Designing a minibinder against a CYTH domain-containing protein

The target, a CYTH domain-containing protein from Alteromonadaceae: MRADWEIERKFVVNYLPEGLLETRNPVSVRQGYIAAEGERHVRIRDEGGKYSMTIKQGFGLKRMDTRIMLSAEQFNELWPLTQHMRVEKKRYRIDFFGHRLVLDVFTGHLAPLVLVEVEFDSEVHSRQFLPPDFAELEVTHRREYQNVNLARMGLPDSLAMANAY

The starting minibinder, 88 residues long: LKFKINLKMMKKRSPRENIEVLAEDIKELLGPEEDSPEVKKLIAKLKQLRAYVDAKDEDDDDEEEINDINLMIYVYLEKAKRILKKLQ

Co-folded model of the target and the binder:
């Protein structure tokens, strides 16, 4: 069991620049929520055959995560409890000029959403990051882009209207 | 009419090399509009960055600082592309 602070900023990806994903192998991610009360969420995840349960606390730039590893059997026992509260995506880990980008291409009911999260070692570094055009729309503080709310409510209305045509 | 500089090439080049290619692209593609406030500001920022890079001791290159400079150049490239798109 581990508890770590995460400092990250989240953006909607407008387009994929040439060369960004070239020759990279994504990891398939299935995740679902067992409980969600306010800013405390209990999530289980299958990330490329690695199974975990995470208790997430907080919202926005800096959050606390408590993770417990699960066996495949434990995951399968809990998975049915996540019905109607699930996210499916392909995850790419990208080195972008020394920044660690986690780019998620959502599938299933959240297609064709693409989000990128930029991970930071400090809040000072996070504030200094200038997003490129492909990731101009920051959604770090937009609750509708939290994974729990994507699982619960689907694509945000503003994005769904932009992609309708 | 397209920029010669791109993300894949920038990762393999020094900041000085990237600045030079971007400056050439701006002159070629945005030269007719060099008197506009947007283009003047972009050129001025690129000149400042060039002066900073030229003043650095190349033997003391910090990988993190090199990455920061190249990211700045990439942001300037995106601004230049936005200006060119308005002209088309």
């Amino acid at each position: 069991m581990r508890a770590d602070w995460e400092i990250e900023r989240k953006f909607v990806v407008n387009y994929l620049p040439e060369g960004l994903l070239e020759t990279r192998n994504p990891v398939s991610v299935r995740q679902g929520y067992i409980a969600a009360e306010g800013e405390r969420h209990v999530r289980i995840r299958d990330e490329g055959g690695k199974y975990s349960m995470t208790i997430k606390q907080g919202f926005g730039l800096k959050r606390m995560d408590t993770r417990i590893m699960l066996s495949a059997e434990q995951f399968n026992e809990l998975w049915p409890l996540t019905q109607h509260m699930r996210v499916e995506k392909k995850r790419y880990r990208i080195d972008f000029f020394g920044h660690r980008l986690v780019l998620d291409v959502f599938t299933g009911h959240l297609a064709p959403l693409v989000l990128v999260e930029v991970e930071f070692d400090s809040e000072v570094h996070s504030r200094q990051f200038l997003p490129p055009d492909f990731a101009e729309l920051e959604v770090t503080h937009r609750r509708e882009y939290q994974n729990v709310n994507l699982a619960r409510m689907g694509l945000p209305d503003s994005l769904a209207m932009a992609n309708a045509y | 009419l397209k920029f010669k500089i791109n993300l894949k090439m920038m990762k393999k080049r020094s900041p000085r090399e990237n600045i030079e290619v971007l400056a050439e692209d701006i002159k070629e593609l945005l030269g007719p509009e060099e008197d506009s406030p947007e283009v003047k500001k972009l050129i001025a920022k690129l000149k400042q960055l060039r002066a900073y890079v030229d003043a650095k001791d190349e033997d003391d290159d910090d990988e993190e600082e090199i990455n920061d400079i190249n990211l700045m150049i990439y942001v300037y490239l995106e601004k230049a592309k936005r200006i060119l798109k308005k002209l088309q």

The site centred on the target's Phe96 and Phe97, flanked by Leu20, Glu22 and Arg24 and by a loop running through Phe129, Pro132 and Asp133. The binder's third helix laid Leu71 and Tyr74 against the central rings, while its N-terminal loop supplied Leu7 and Met10. All the structures and binding outcomes that follow came from computation, and none was measured.

1. We begin with valine in place of the binder's Asn67, histidine in place of Asn70 and phenylalanine in place of Arg82, which were predicted to weaken binding greatly. Both asparagines had rested against the target's Phe97, and the arginine had formed a salt bridge with its Asp133. Phenylalanine cannot make that bridge, a possible cost, but the variant could not be placed reliably on the target.

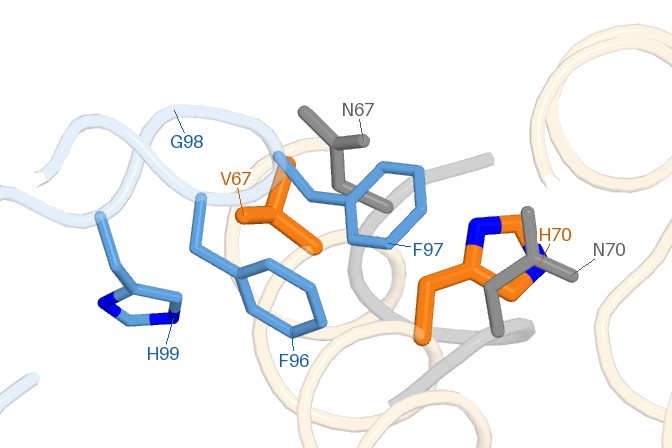
Valine and histidine in place of Asn67 and Asn70 near the target's Phe97 and Gly98, with old side chains gray, new ones orange and target residues blue. The close-ups each come from a single predicted structure, whose polar contacts are dashed; the text follows the consensus of the predictions, so the two can differ.

2. Isoleucine in place of Leu71, with phenylalanine in place of Glu78, was also predicted to weaken binding sharply. Leu71 had touched the target's Phe96, Phe97 and Phe129, while Glu78 had hydrogen-bonded to its Tyr15 and Asp133 backbone. No dependable pose emerged, so blaming lost hydrogen bonds or isoleucine's different branching remained conjecture.

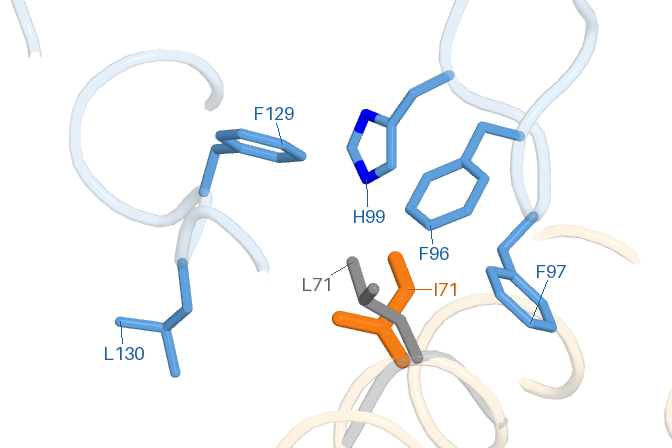
Isoleucine in place of Leu71, laid onto the earlier pose beside the target's Phe96, Phe97 and Phe129.

3. Next came methionine in place of Leu7, asparagine in place of Lys8 and phenylalanine in place of Tyr74, together predicted to weaken binding. Leu7 and Tyr74 had met the target's central rings, and Lys8 had paired with its Glu22. Losing that charge may have mattered, although the variant's position was too uncertain to tell.

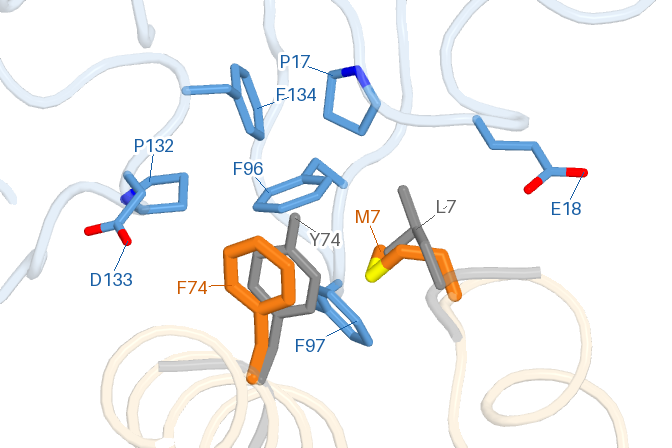
Phenylalanine in place of Tyr74 and methionine in place of Leu7, laid onto the earlier pose near the target's Pro17, Phe96 and Phe97.

4. Tyrosine in place of Leu71 and lysine in place of Met72 were predicted to strengthen binding. Tyr71 kept contact with the target's Phe96 and Phe97, reached its His99 and hydrogen-bonded to its Leu130 backbone, though the binder's Tyr74 lost the target's Pro132. Position 72 had no lasting contact either way, so the likelier contributor was tyrosine, a ring with a polar tip. Both changes entered the parent sequence, the design on which further variants were built.

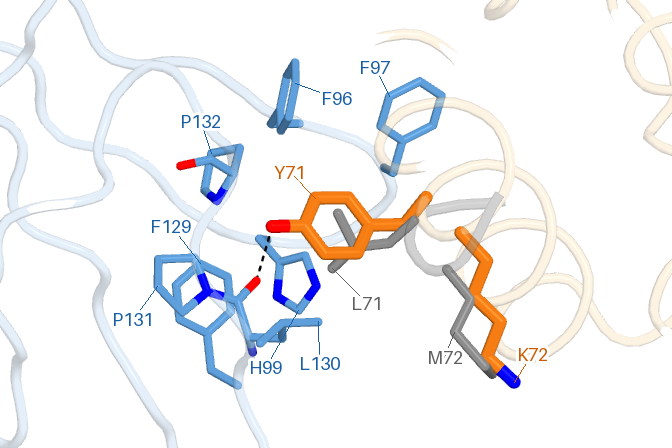
Tyrosine and lysine in place of Leu71 and Met72, with the target's Phe96, Phe97, His99 and Leu130.

5. Lysine in place of Leu1, glutamate in place of Lys11 and glycine in place of Asn70 were predicted to strengthen binding further, and all were carried forward. Lys11 had only grazed the target's Asp95, whereas Glu11 hydrogen-bonded to that residue's backbone and formed a salt bridge with the target's Arg24. Position 1 stayed off the interface and Gly70 scarcely reached the target's Phe97, making the charge reversal the most plausible explanation.

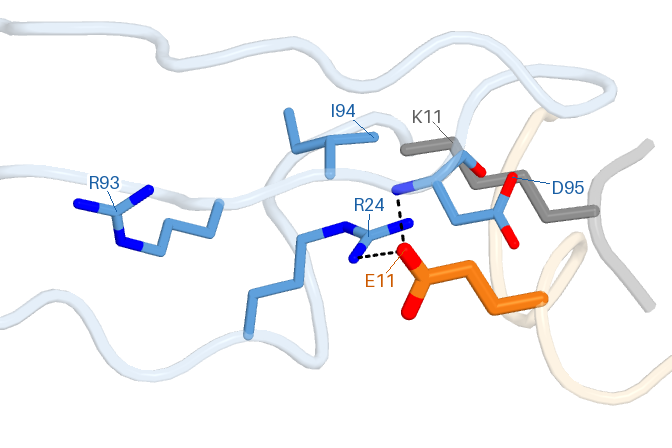
Glutamate in place of Lys11 near the target's Arg24 and Asp95, with the old binder laid onto the new pose.

6. Proline in place of Ser14 and glutamate in place of Ala51 were predicted to weaken binding. Neither position held a steady contact before or after, so there was no direct explanation. Elsewhere, the binder's Asn6 lost its hydrogen bond to the target's Glu18, perhaps because proline constrained the loop.

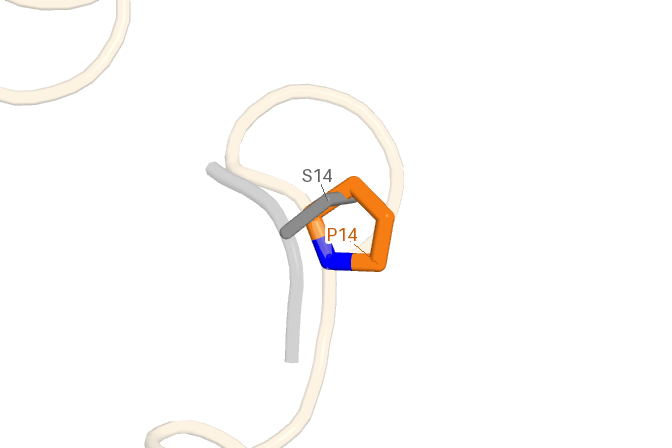
Proline in place of Ser14, with no target residue close enough to draw.

7. A variant with valine in place of Ile5, arginine in place of Met10 and methionine in place of Arg82 was predicted to bind far more weakly. Met10 had lain against the target's Phe96 and Phe97, but Arg10 merely brushed its Thr23. Met82 gave up salt bridges to the target's Asp133 and Glu136. Either the hydrophobic or the electrostatic loss could have been responsible.

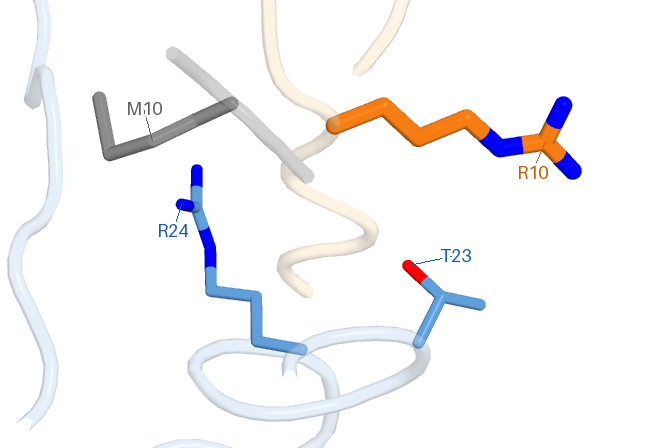
Arginine in place of Met10 near the target's Thr23 and Arg24, with the old binder laid onto the new pose.

8. Asparagine in place of Arg13, alongside lysine in place of Arg82, was predicted to weaken binding. Position 13 made no regular contact. Lys82 still paired with the target's Asp133 but no longer with its Glu136, suggesting that arginine's longer reach and broader charged group served the two acids better.

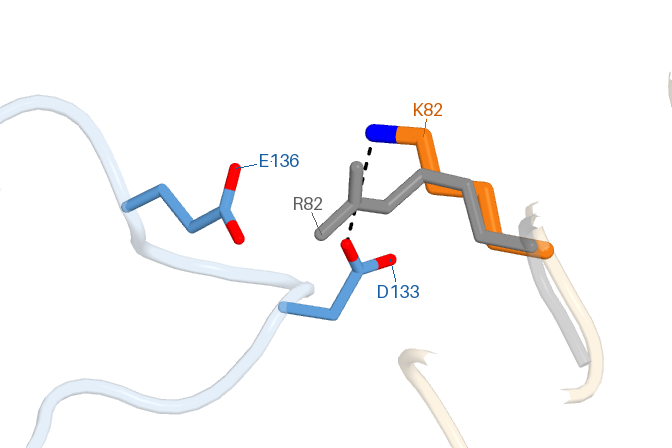
Lysine in place of Arg82 beside the target's Asp133 and Glu136.

9. Leucine in place of Ile5, glutamine in place of Met10 and threonine in place of Tyr71 were predicted to weaken binding severely. Met10 and Tyr71 had both covered the target's central rings, which polar glutamine and short threonine would probably do poorly. The new complex was too uncertain to confirm this.

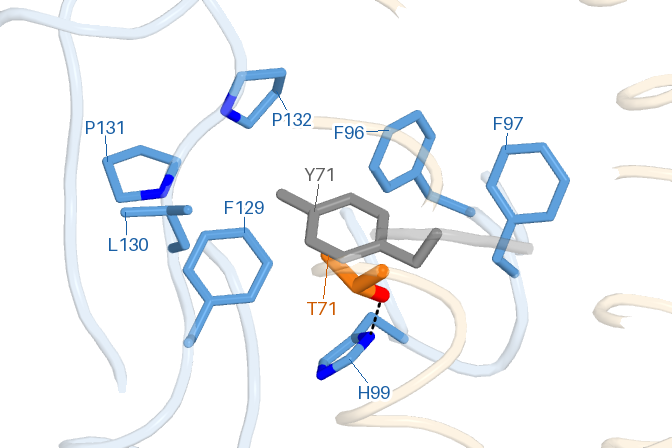
Threonine in place of Tyr71, with the target's Phe96, Phe97, His99 and Leu130.

10. With tyrosine in place of Lys8, valine in place of Leu22 and tryptophan in place of Tyr74, predicted binding weakened greatly. Trp74 retained the target's Phe96, Phe97 and Phe134 and added its Pro17. The damage may instead have come from Tyr8, which lost the salt bridge to the target's Glu22, or from the binder's shorter Val22, which no longer reached the target's Phe97.

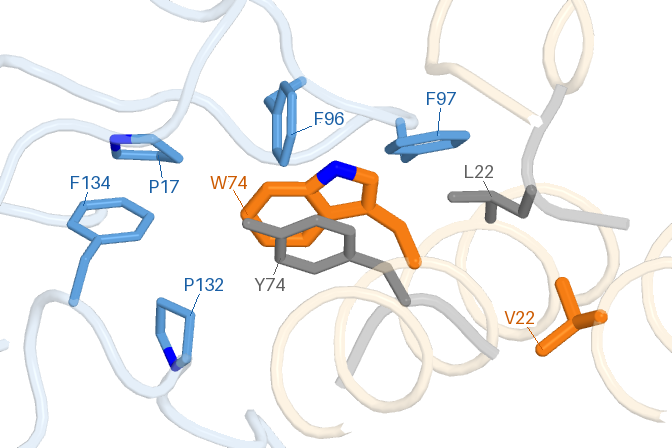
Tryptophan in place of Tyr74 and valine in place of Leu22, with the target's Pro17, Phe96, Phe97 and Phe134.

11. Tyrosine in place of Leu7 and glutamine in place of Glu78 were predicted to weaken binding. Position 78 remained marginal. Tyr7 still met the target's Pro17, Leu20 and Phe96 but lacked leucine's backbone hydrogen bond to its Glu18. The binder's neighbouring Asn6 and Lys8 also lost contacts, as though the larger ring had displaced the loop.

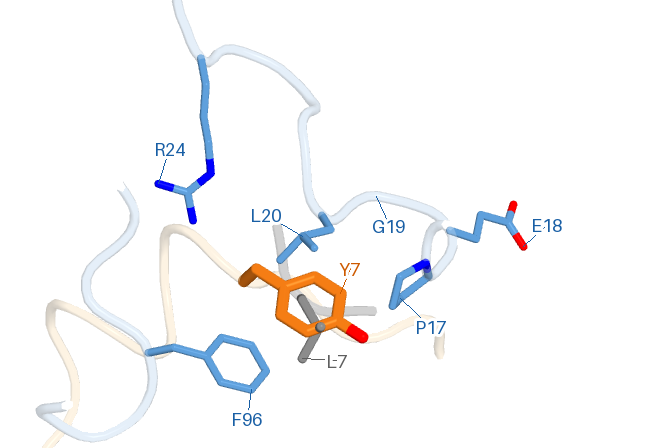
Tyrosine in place of Leu7 among the target's Pro17, Glu18, Leu20 and Phe96.

12. Proline in place of Lys8, arginine in place of Tyr71 and phenylalanine in place of Val75 were predicted to weaken binding by a wide margin. The binder shifted: Arg71 left the target's central rings for its Gly98 and His99, Pro8 lost hold, and Phe75 met the target's Gln128 and Leu130. The new contacts apparently could not replace the old anchors.

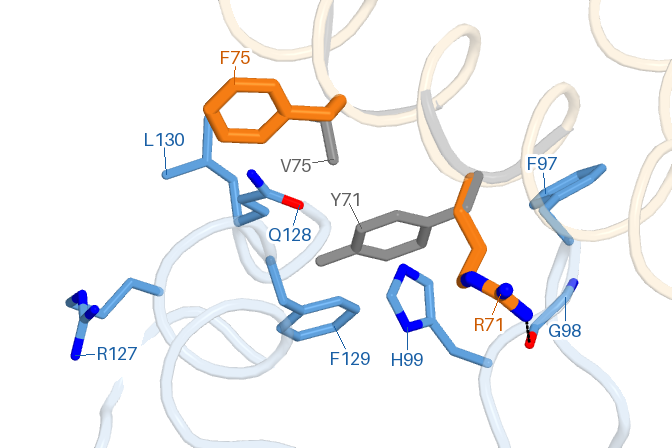
Arginine and phenylalanine in place of Tyr71 and Val75 near the target's Gly98, His99 and Leu130, with the old binder laid onto the new pose.

13. Arginine in place of Tyr52 and leucine in place of Val75 were predicted to strengthen binding, and both joined the parent sequence. Valine had only skimmed the target's Leu130 to Pro132 stretch, whereas the longer leucine settled against Pro132. Since position 52 lay outside the interface, this closer hydrophobic fit seemed the likelier cause, although other contacts also rearranged.

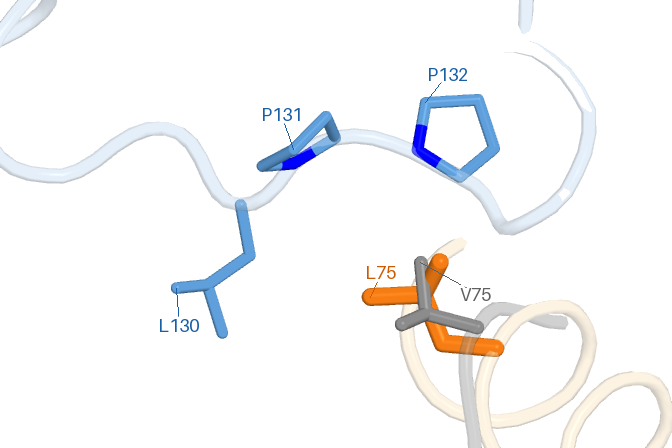
Leucine in place of Val75 beside the target's Leu130, Pro131 and Pro132.

14. Proline in place of Lys4, with phenylalanine in place of Leu22, was predicted to weaken binding. Position 4 still brushed the target's Glu18, and position 22, in the binder's first helix, still leaned on the target's Phe97. The contacts did not explain this result.

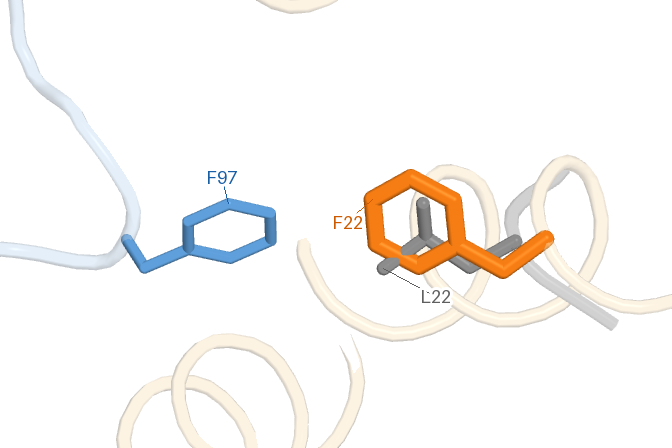
Phenylalanine in place of Leu22 beside the target's Phe97.

15. Threonine in place of Leu7, tryptophan in place of Asn67 and phenylalanine in place of Tyr74 were predicted to weaken binding greatly. All kept their partners, and Thr7 even added hydrogen bonds to the target's backbone, so the size of the loss was hard to explain. Reduced hydrophobic bulk at position 7 may have contributed, as may hydrogen bonds lost by the binder's Asn6 and Glu11.

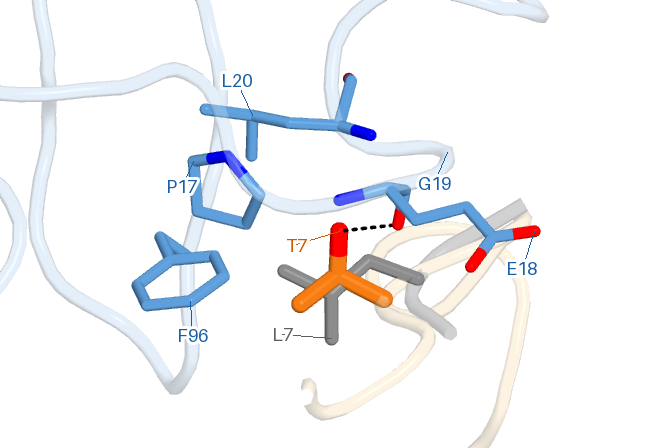
Threonine in place of Leu7 among the target's Pro17, Glu18, Leu20 and Phe96.

16. Serine in place of Asn6 and glutamate in place of Leu7 were predicted to weaken binding drastically. Asn6 had engaged the target's Glu18, and Leu7 its Pro17, Leu20 and Phe96. Neither replacement held a contact, and the binder's Lys8 lost its salt bridge too. A carboxylate probably fitted poorly in this hydrophobic patch bordered by acids.

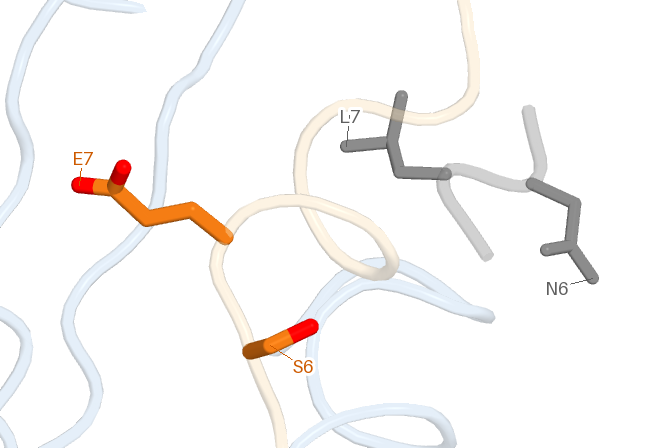
Glutamate in place of Leu7 and serine in place of Asn6, with the old binder laid onto the new pose and no target residue close enough to draw.

The best design overall was variant 13: KKFKINLKMMEKRSPRENIEVLAEDIKELLGPEEDSPEVKKLIAKLKQLRARVDAKDEDDDDEEEINDIGYKIYLYLEKAKRILKKLQ

It carried Lys1, Glu11, Arg52, Gly70, Tyr71, Lys72 and Leu75. Its interface was modelled with confidence, and it was predicted to bind far more strongly than the starting design.

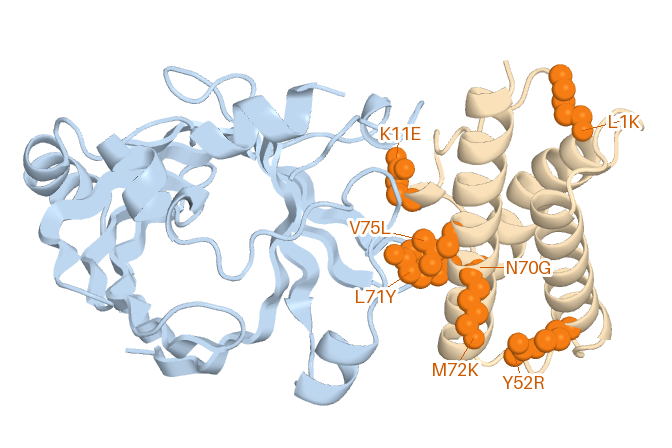
The whole final complex, with the target pale blue, the binder pale orange and side chains that differ from the start as orange spheres.

So what did this target want? The predictions favored hydrophobic cover for its Phe96 and Phe97, supplied by the binder's Leu7, Met10, Leu22, Tyr71 and Tyr74. At position 71 they favored a ring able to hydrogen-bond to the target's Leu130 backbone, and at position 75 a leucine reaching its Pro132. Around that core they favored complementary polar groups: Asn6 for the target's Glu18, Lys8 for its Glu22, Glu11 for its Arg24, and Arg82 for its Asp133 and Glu136.

Because changes always came in combination, each preference remained an inference. With that caution, the predictions argued against polar or bulky aromatic residues at binder position 7, polar ones at 10, short or charged ones at 71, and giving up Lys8, Leu22, Tyr74 or Arg82.